The target is a transcription factor zinc-finger domain-containing protein from Methylobacteriaceae.
Target sequence: MSAPFCTDCGTEAAMMLGWEAVVSDPSLADARVWSCPVCRESWCRHDPISDRPIGTPAGEETRTARALLAERQIARIIAEALAQNPNASALADDRITGFTAALLGIERGHAAIEQLDLEQCRKLWHALHRASYADIVRHAQTYRPGKPTQSSLTEQGAAA
Starting binder sequence: MDVRIRDFTADELRYFIRKELGGDSDNPSDLRAFFRFFDEFIAEGRFARDITLDEVFDLWFSRP

Predicted complex (target, then binder):
């Protein structure tokens, strides 16, 4: 288990209980969180099932932006994908991740919504606000990130 | 959802937003920054426009 780095300042976070951190939500008092010792208001939850951080520590505004992206834009696009194919959620997630990485000019491994800073969230919101799942599919079919070799697609490639 | 904000009271909209975005969430504090903006938006009387809740979210994301 590796400590995440704060989205706002890059400092390595420390695990503590919600009541020990600046987490004001009493339902999280006994939850484990990763708190930035420099920013102090930047935190993220620890997922007890995966035993990993849920993204990276962030302040209130960035956490709000991540929540809105997930619950309004991402959820809508996933619902459109599932309306076409009930088993498509993993593929849709992968395609949204690739779209996000390309839009933001970052590696796919850094393109999860829970890792984005506020400016990245704003850019993604405006790009997704009018986008349909069909637009995401079109992007996946026409934009293929360069491969390190000439080999065919892998399980994590654009065709997944 | 595509809710016209002029069709509801401020309290009904806050309930909708909490239910839609925080209903299954363990962390209602993640919406405090938005609700601070939303309360200012209402106080300024911007409801007079015929806009949707998604358009209010877009305005929130477009803040400087």
Every structure and every change in binding described here was computed, and none has been confirmed by measurement.

In the starting design, the first parent, the binder's Asp30 sits in the loop before helix 2. It packs against the target's Arg63, forms a salt bridge with it, and makes a backbone hydrogen bond to Thr64. What's the likely effect of tryptophan in place of Asp30?

Result: Likely a loss in binding, so the parent stays. Trp30 keeps the backbone hydrogen bond and packs on the target's Ala67, but an uncharged ring cannot replace the salt bridge to Arg63, which probably contributes to the loss. The binder's Glu20 also loses its salt bridge with Arg72.

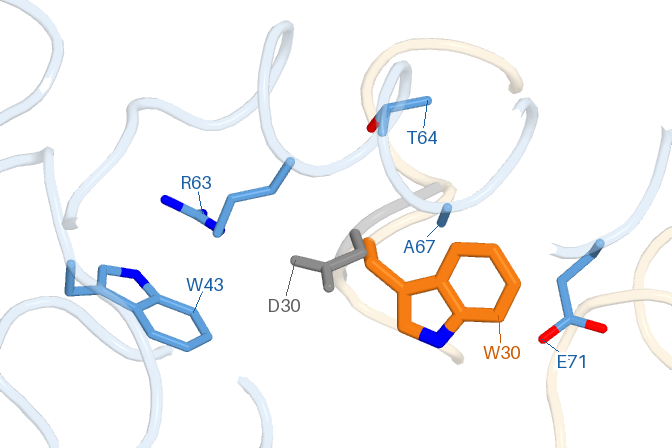
Tryptophan in place of the binder's Asp30, with the old side chain gray, the new one orange, and the target's Trp43, Arg63, Thr64, Ala67 and Glu71 blue. Here and below, any dashes link polar atoms that lie close in one sampled model; the text counts only contacts that most of the models share.

On helix 3, the binder's Asp58 hydrogen-bonds to the target's Trp125 and packs on His129. Is binding to the target diminished in the candidate with glutamate in place of Asp58?

Result: No; it is predicted to be enhanced, and Glu58 enters the parent. Its own modelled contacts do not explain the gain, since it only lightly touches Trp125, His126 and His129. Elsewhere, the binder's Asp2 gains a salt bridge with the target's Arg72, a pairing of opposite charges that may help.

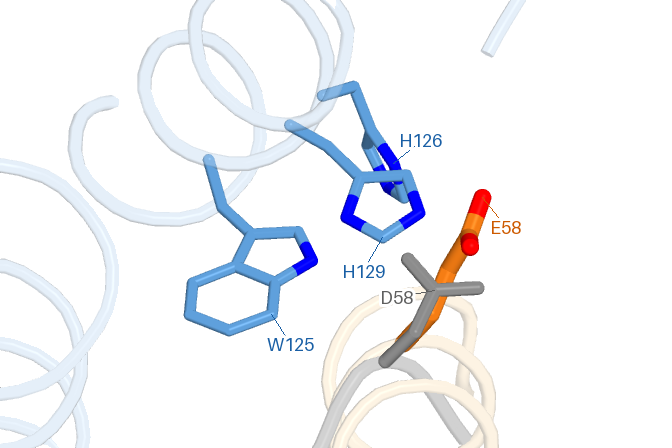
Glutamate in place of the binder's Asp58, near the target's Trp125, His126 and His129.

The next candidate carries two swaps: alanine in place of Asp26, a loop residue packed on the target's Ile54, and methionine in place of Phe61. Phe61, near the end of helix 3, packs on the target's Ala65, Leu68, Cys121, Arg122 and Trp125, with a backbone hydrogen bond to Arg122. Relative to the parent, is this a tighter or a looser binder?

Result: Tighter, by prediction, and both swaps are carried forward. Ala26 still packs on Ile54, and Met61 keeps every contact Phe61 had. The binder's Asn27 now packs on Trp43, while the Asp2 salt bridge disappears. One plausible factor is that alanine places no charge beside nonpolar Ile54, but the pair cannot be separated.

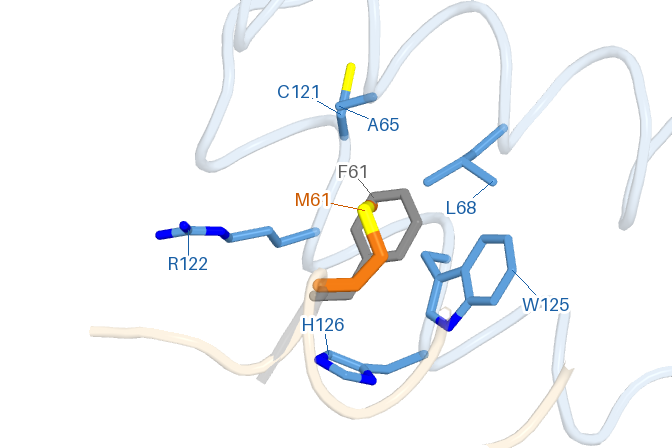
Methionine in place of the binder's Phe61, with the target's Ala65, Leu68, Cys121, Arg122, Trp125 and His126.

In the current parent, the binder's Glu58 is modelled with hydrogen bonds to the target's Trp125 and His126. Does phenylalanine in place of Glu58 render the binder less effective at binding the target?

Result: Yes, less effective, according to the prediction; Glu58 stays. Phe58 packs on His126 and His129, but its side chain cannot hydrogen-bond, a likely part of the cost. Contacts from the binder's Ala26 and Asn27 to Ile54, Trp43 and Cys44 are lost too.

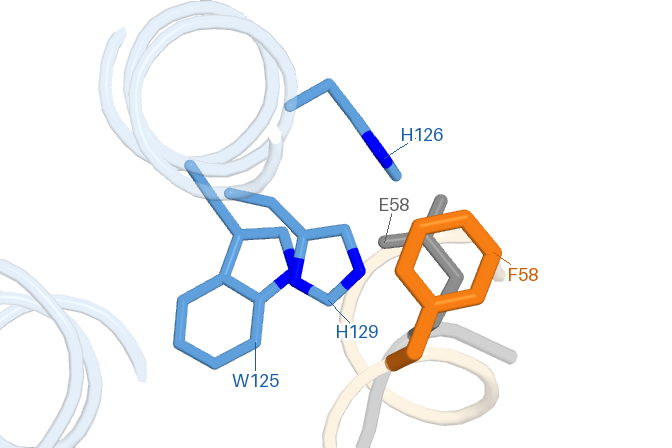
Phenylalanine in place of the binder's Glu58, near the target's Trp125, His126 and His129.

At the start of the chain, the binder's Met1 makes only slight contact with the target's Arg72. Classify the candidate with leucine in place of Met1 as affinity-enhancing, affinity-reducing, or neutral toward the target.

Result: Affinity-reducing, by prediction, so Met1 remains. Leu1 touches Arg72 just as lightly, so the contacts at this position explain nothing. The one recorded loss is elsewhere: the binder's Asn27 no longer hydrogen-bonds to the target's Glu114.

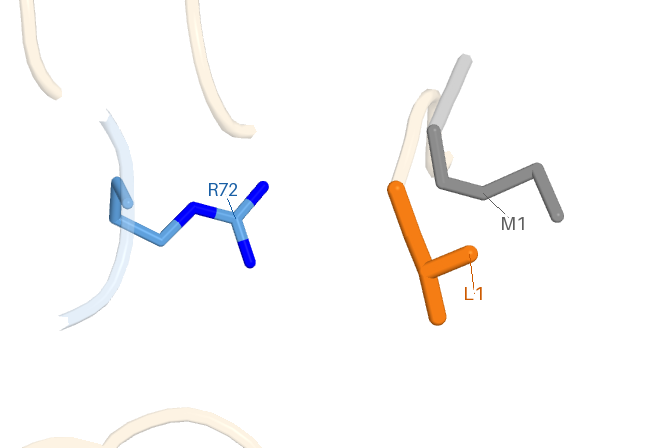
Leucine in place of the binder's Met1, beside the target's Arg72.

Two swaps now fall away from the interface: glutamate in place of Tyr15 on helix 1, and glycine in place of Arg46 in a loop. Neither old residue has a steady contact with the target. What's the likely effect of the pair?

Result: Likely a gain in binding, and both swaps join the parent. Neither new residue contacts the target, so any benefit must be indirect. The salt bridge between the binder's Asp2 and the target's Arg72 returns, which may contribute, though nothing shows which swap matters.

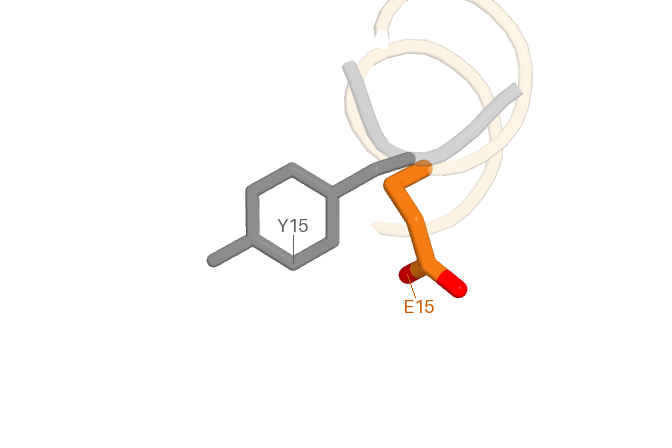
Glutamate in place of the binder's Tyr15, where no target residue is close enough to be drawn.

This candidate puts phenylalanine in place of Met61 and tyrosine in place of Arg63. Met61 packs on the target's Ala65, Leu68, Cys121, Arg122 and Trp125. The binder's Arg63 forms a salt bridge with the target's Glu61 and a backbone hydrogen bond to Arg122, whose like charge lies close by. Is binding diminished?

Result: Yes, diminished, the prediction says; the parent is unchanged. Phe61 reproduces the contacts of Met61, and Tyr63 keeps the backbone hydrogen bond. What goes is the salt bridge to Glu61, which uncharged tyrosine cannot form. That is a reasonable suspect, but the two swaps were made together.

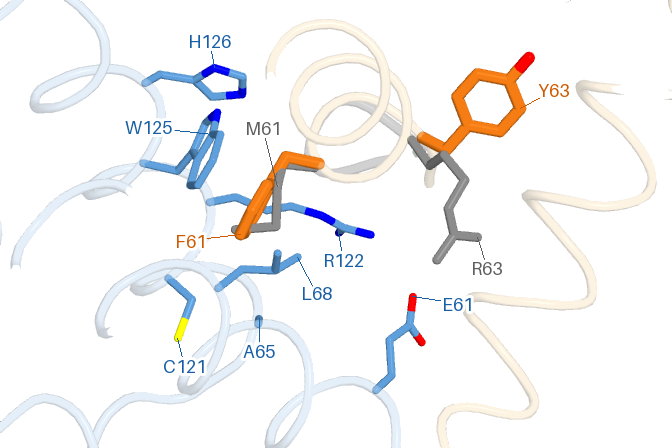
Phenylalanine in place of the binder's Met61 and tyrosine in place of its Arg63, with the target's Glu61, Ala65, Leu68, Cys121, Arg122, Trp125 and His126.

On helix 1, the binder's Leu21 packs on the target's Leu68 and Glu71. Relative to the parent, is the candidate with serine in place of Leu21 a tighter or a looser binder?

Result: Much looser, by prediction, and Leu21 stays. Ser21 still packs on Glu71 but loses Leu68, probably because serine is small and polar. The binder's Asp30 picks up a salt bridge with Arg63, yet the salt bridge from Glu20 to Arg72 is lost.

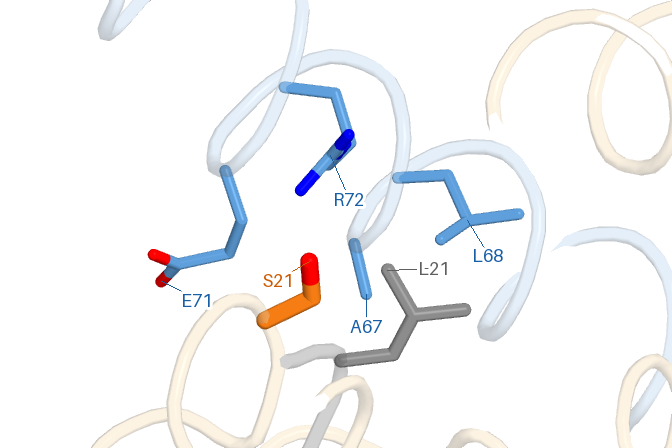
Serine in place of the binder's Leu21, near the target's Ala67, Leu68, Glu71 and Arg72.

The binder's Asp54, on helix 3, forms a salt bridge with the target's Arg72. Does glutamine in place of Asp54 render the binder less effective at binding the target?

Result: Yes, far less effective, as predicted, so Asp54 is kept. Gln54 has no steady contact with the target, and the whole binder is modelled in a different pose. Glutamine is close to aspartate in polarity but carries no charge, so the lost attraction to Arg72 is a likely reason.

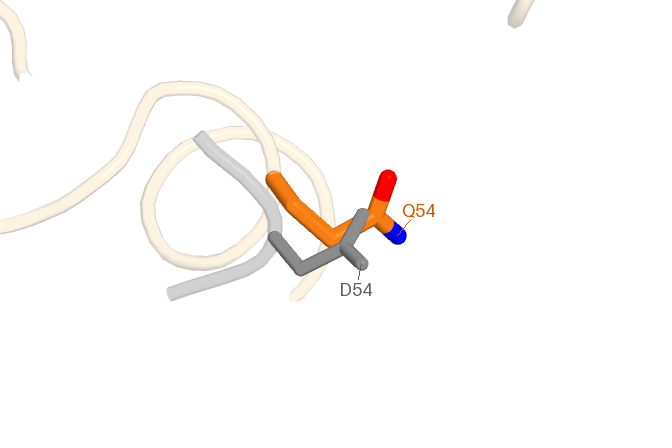
Glutamine in place of the binder's Asp54, with the old binder laid onto the new pose and no target residue close enough to be drawn.

Here asparagine goes in place of Ser25 and lysine in place of Asp30, both in the loop between helices 1 and 2. Ser25 makes only faint contact with the target's Glu114. Asp30 now lies close to Glu60, a like charge. Classify the candidate as affinity-enhancing, affinity-reducing, or neutral.

Result: Strongly affinity-reducing, by prediction; neither swap is kept. On charge alone, lysine near Glu60 looks attractive, yet the model settles on no reliable placement for the binder. The contacts therefore cannot explain the loss or assign it to either swap.

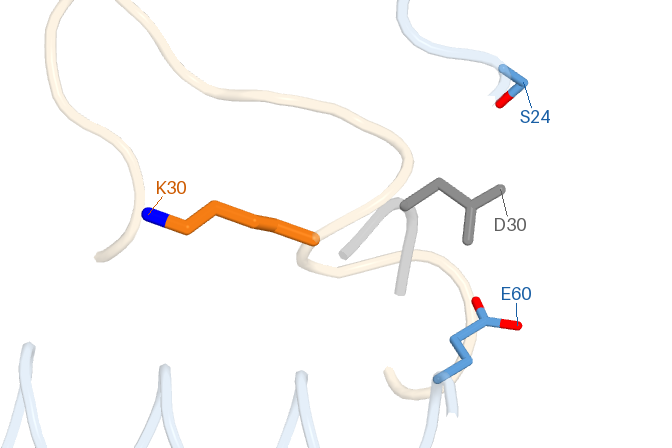
Lysine in place of the binder's Asp30, near the target's Ser24 and Glu60.

The next pair is alanine in place of Met1, which makes a backbone hydrogen bond to the target's Arg72, and aspartate in place of Glu58, which hydrogen-bonds to Trp125 and His126. What's the likely effect?

Result: Likely no real change, so the parent stands. Ala1 keeps only a slight touch on Arg72. Asp58 retains both hydrogen bonds and adds packing on His129, perhaps because aspartate has the same charge and polar group as glutamate. Small opposing effects could still be hidden in the pair.

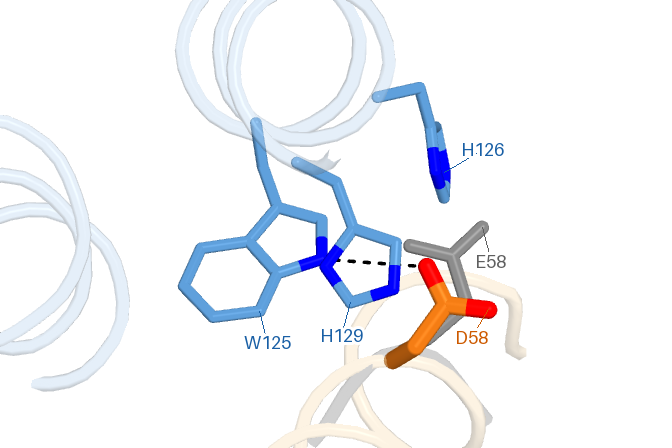
Aspartate in place of the binder's Glu58, near the target's Trp125, His126 and His129.

Two aromatic residues change together: histidine in place of Phe34 on helix 2, and histidine in place of Trp60 on helix 3. Phe34 grazes the target's Thr64, while Trp60 packs on Glu61. Is binding diminished?

Result: Yes, greatly diminished, by prediction; both aromatics stay. No dependable pose emerges, so there are no new contacts to interpret. Histidine is smaller and more polar than either residue it replaces, which may cost nonpolar packing, but the blame cannot be divided.

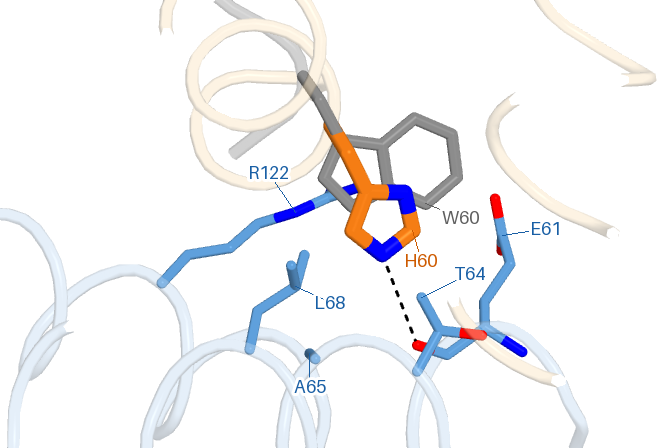
Histidine in place of the binder's Trp60, near the target's Glu61, Thr64, Ala65, Leu68 and Arg122.

Now phenylalanine goes in place of Leu21, which packs on the target's Leu68 and Glu71, and glutamine in place of Ala26, which packs on Ile54. Is this candidate a tighter or a looser binder than the parent?

Result: Much looser, by prediction, and the parent holds. Phe21 keeps the old contacts and adds Ala67, but Gln26 loses Ile54, and the binder's Asn27 loses Trp43, Cys44 and a hydrogen bond to the backbone of Arg45. Polar glutamine may suit Ile54 poorly; the share due to Phe21 is unknown.

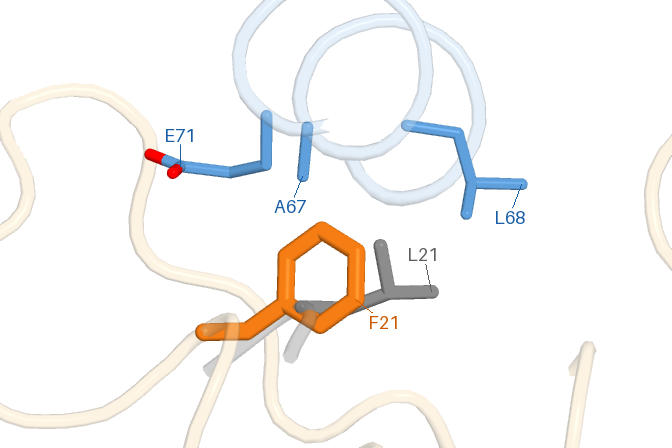
Phenylalanine in place of the binder's Leu21, near the target's Ala67, Leu68 and Glu71.

On helix 3, tryptophan goes in place of Phe57 and lysine in place of Trp60. Phe57 packs on the target's Leu68, Arg72 and Trp125; Trp60 packs on Glu61. Does the pair render the binder less effective?

Result: Yes, far less effective, the prediction indicates, so neither is adopted. The model finds no trustworthy pose. Lysine's charge could in principle attract Glu61, but it gives up tryptophan's large aromatic surface, a possible reason for the failure. The effect of Trp57 cannot be isolated.

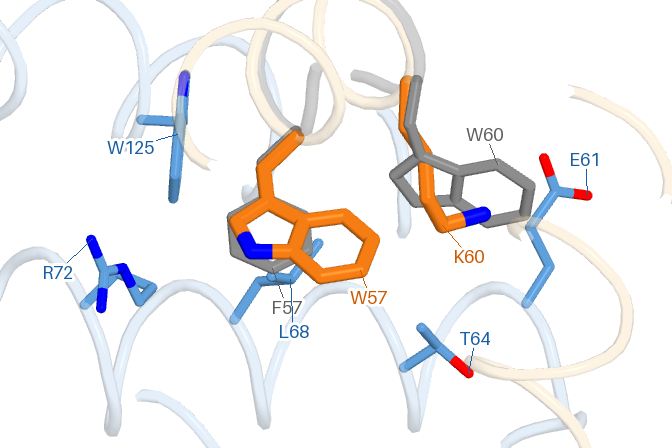
Lysine in place of the binder's Trp60 and tryptophan in place of its Phe57, with the target's Glu61, Thr64, Leu68, Arg72 and Trp125.

This candidate has asparagine in place of Glu20, which forms a salt bridge with the target's Arg72, and isoleucine in place of Phe57, which packs on Leu68, Arg72 and Trp125. Classify it as affinity-enhancing, affinity-reducing, or neutral.

Result: Strongly affinity-reducing, by prediction; the parent keeps both residues. Asn20 only brushes Glu71, and Ile57 packs on Leu68 and Trp125 but not Arg72. Both swaps weaken the hold on Arg72, and the loss of Glu20's charge is a likely contributor, though not a proven one.

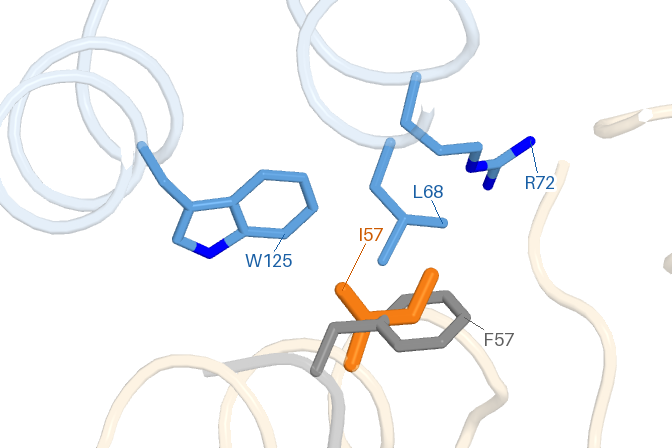
Isoleucine in place of the binder's Phe57, near the target's Leu68, Arg72 and Trp125.

In the loop before helix 2, tyrosine goes in place of Ala26, which packs on the target's Ile54, and tryptophan in place of Pro28, which packs on Leu28 and Trp43 and makes a backbone hydrogen bond to Arg63. What's the likely effect?

Result: Likely a loss in binding, and the parent stays. Tyr26 still reaches Ile54, and Trp28 keeps the backbone bond while packing on Arg66, Ala67, Ala70 and Glu114. Even so, the binder's Asn27 loses its contacts with Trp43, Cys44 and Arg45, perhaps because the larger neighbors crowd the loop.

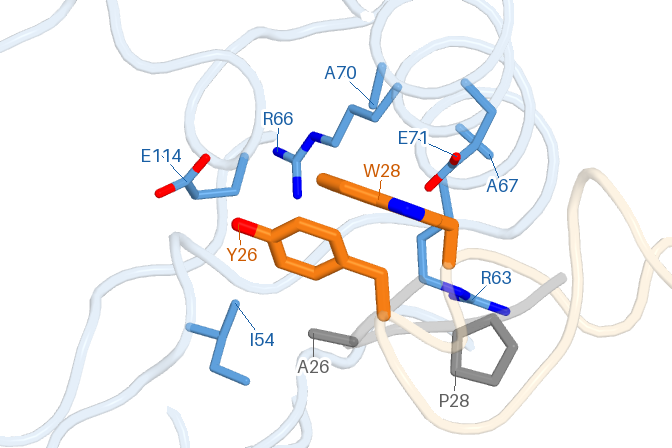
Tryptophan in place of the binder's Pro28 and tyrosine in place of its Ala26, with the target's Ile54, Arg63, Arg66, Ala67, Ala70, Glu71 and Glu114.

The same loop is altered again, with lysine in place of Pro28, which contacts Leu28, Trp43 and Arg63 as before, and glycine in place of Ala33, which makes a backbone hydrogen bond to the target's Glu60. Is binding diminished?

Result: Yes, diminished, by prediction, and neither swap is retained. Lys28 gains a salt bridge with Asp25, and both backbone hydrogen bonds survive. However, packing on Leu28 and Trp43 is gone, which fits the exchange of a nonpolar residue for a charged one. Gly33 may also matter.

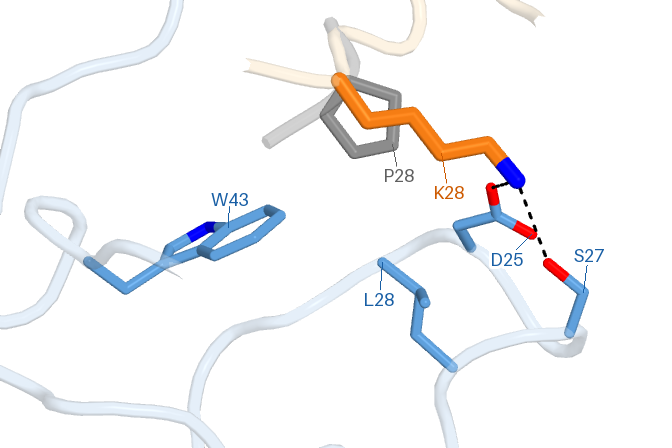
Lysine in place of the binder's Pro28, near the target's Asp25, Ser27, Leu28 and Trp43.

The best design is therefore the parent with Glu15, Ala26, Gly46, Glu58 and Met61, predicted to bind far better than the starting design.
Final binder sequence: MDVRIRDFTADELREFIRKELGGDSANPSDLRAFFRFFDEFIAEGGFARDITLDEVFELWMSRP

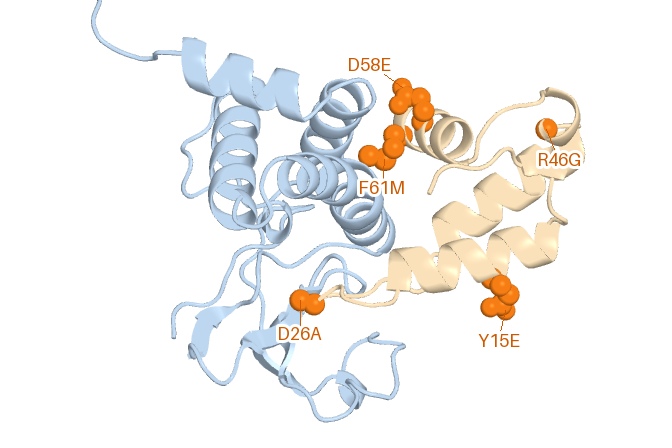
The whole final complex, with the target pale blue, the binder pale orange, and the side chains that differ from the start shown as orange spheres.

What does this target want from a binder? The predictions favor acidic side chains facing Arg72: Asp54 has the clearest support, since neutral glutamine alone is very costly, while the case for Glu20 rests on a paired swap. Leu21 should stay nonpolar to pack on Leu68; serine alone fails badly, and phenylalanine fails in company. Keeping Phe57 and Trp60 as large aromatics is also favored, though their replacements were tested only in pairs.

At position 58, an acidic residue able to hydrogen-bond with Trp125 and His126 looks better than phenylalanine; glutamate beats aspartate in one background and roughly matches it in another, where Met1 also changed. Methionine serves well at 61, with phenylalanine making the same contacts. Arg63 probably earns its place opposite Glu61. In the loop, small Ala26 and nonpolar Pro28 are the safer choices, beside an Asn27 that reaches Trp43, Cys44 and Arg45. Asp30 is best left alone, even with Glu60 nearby.

The things to avoid are removing charge opposite Arg72, putting polar groups where Leu68 needs packing, and trusting one new contact to repay several lost ones. Residues far from the interface, such as 15 and 46, can still matter, for reasons the contacts do not reveal.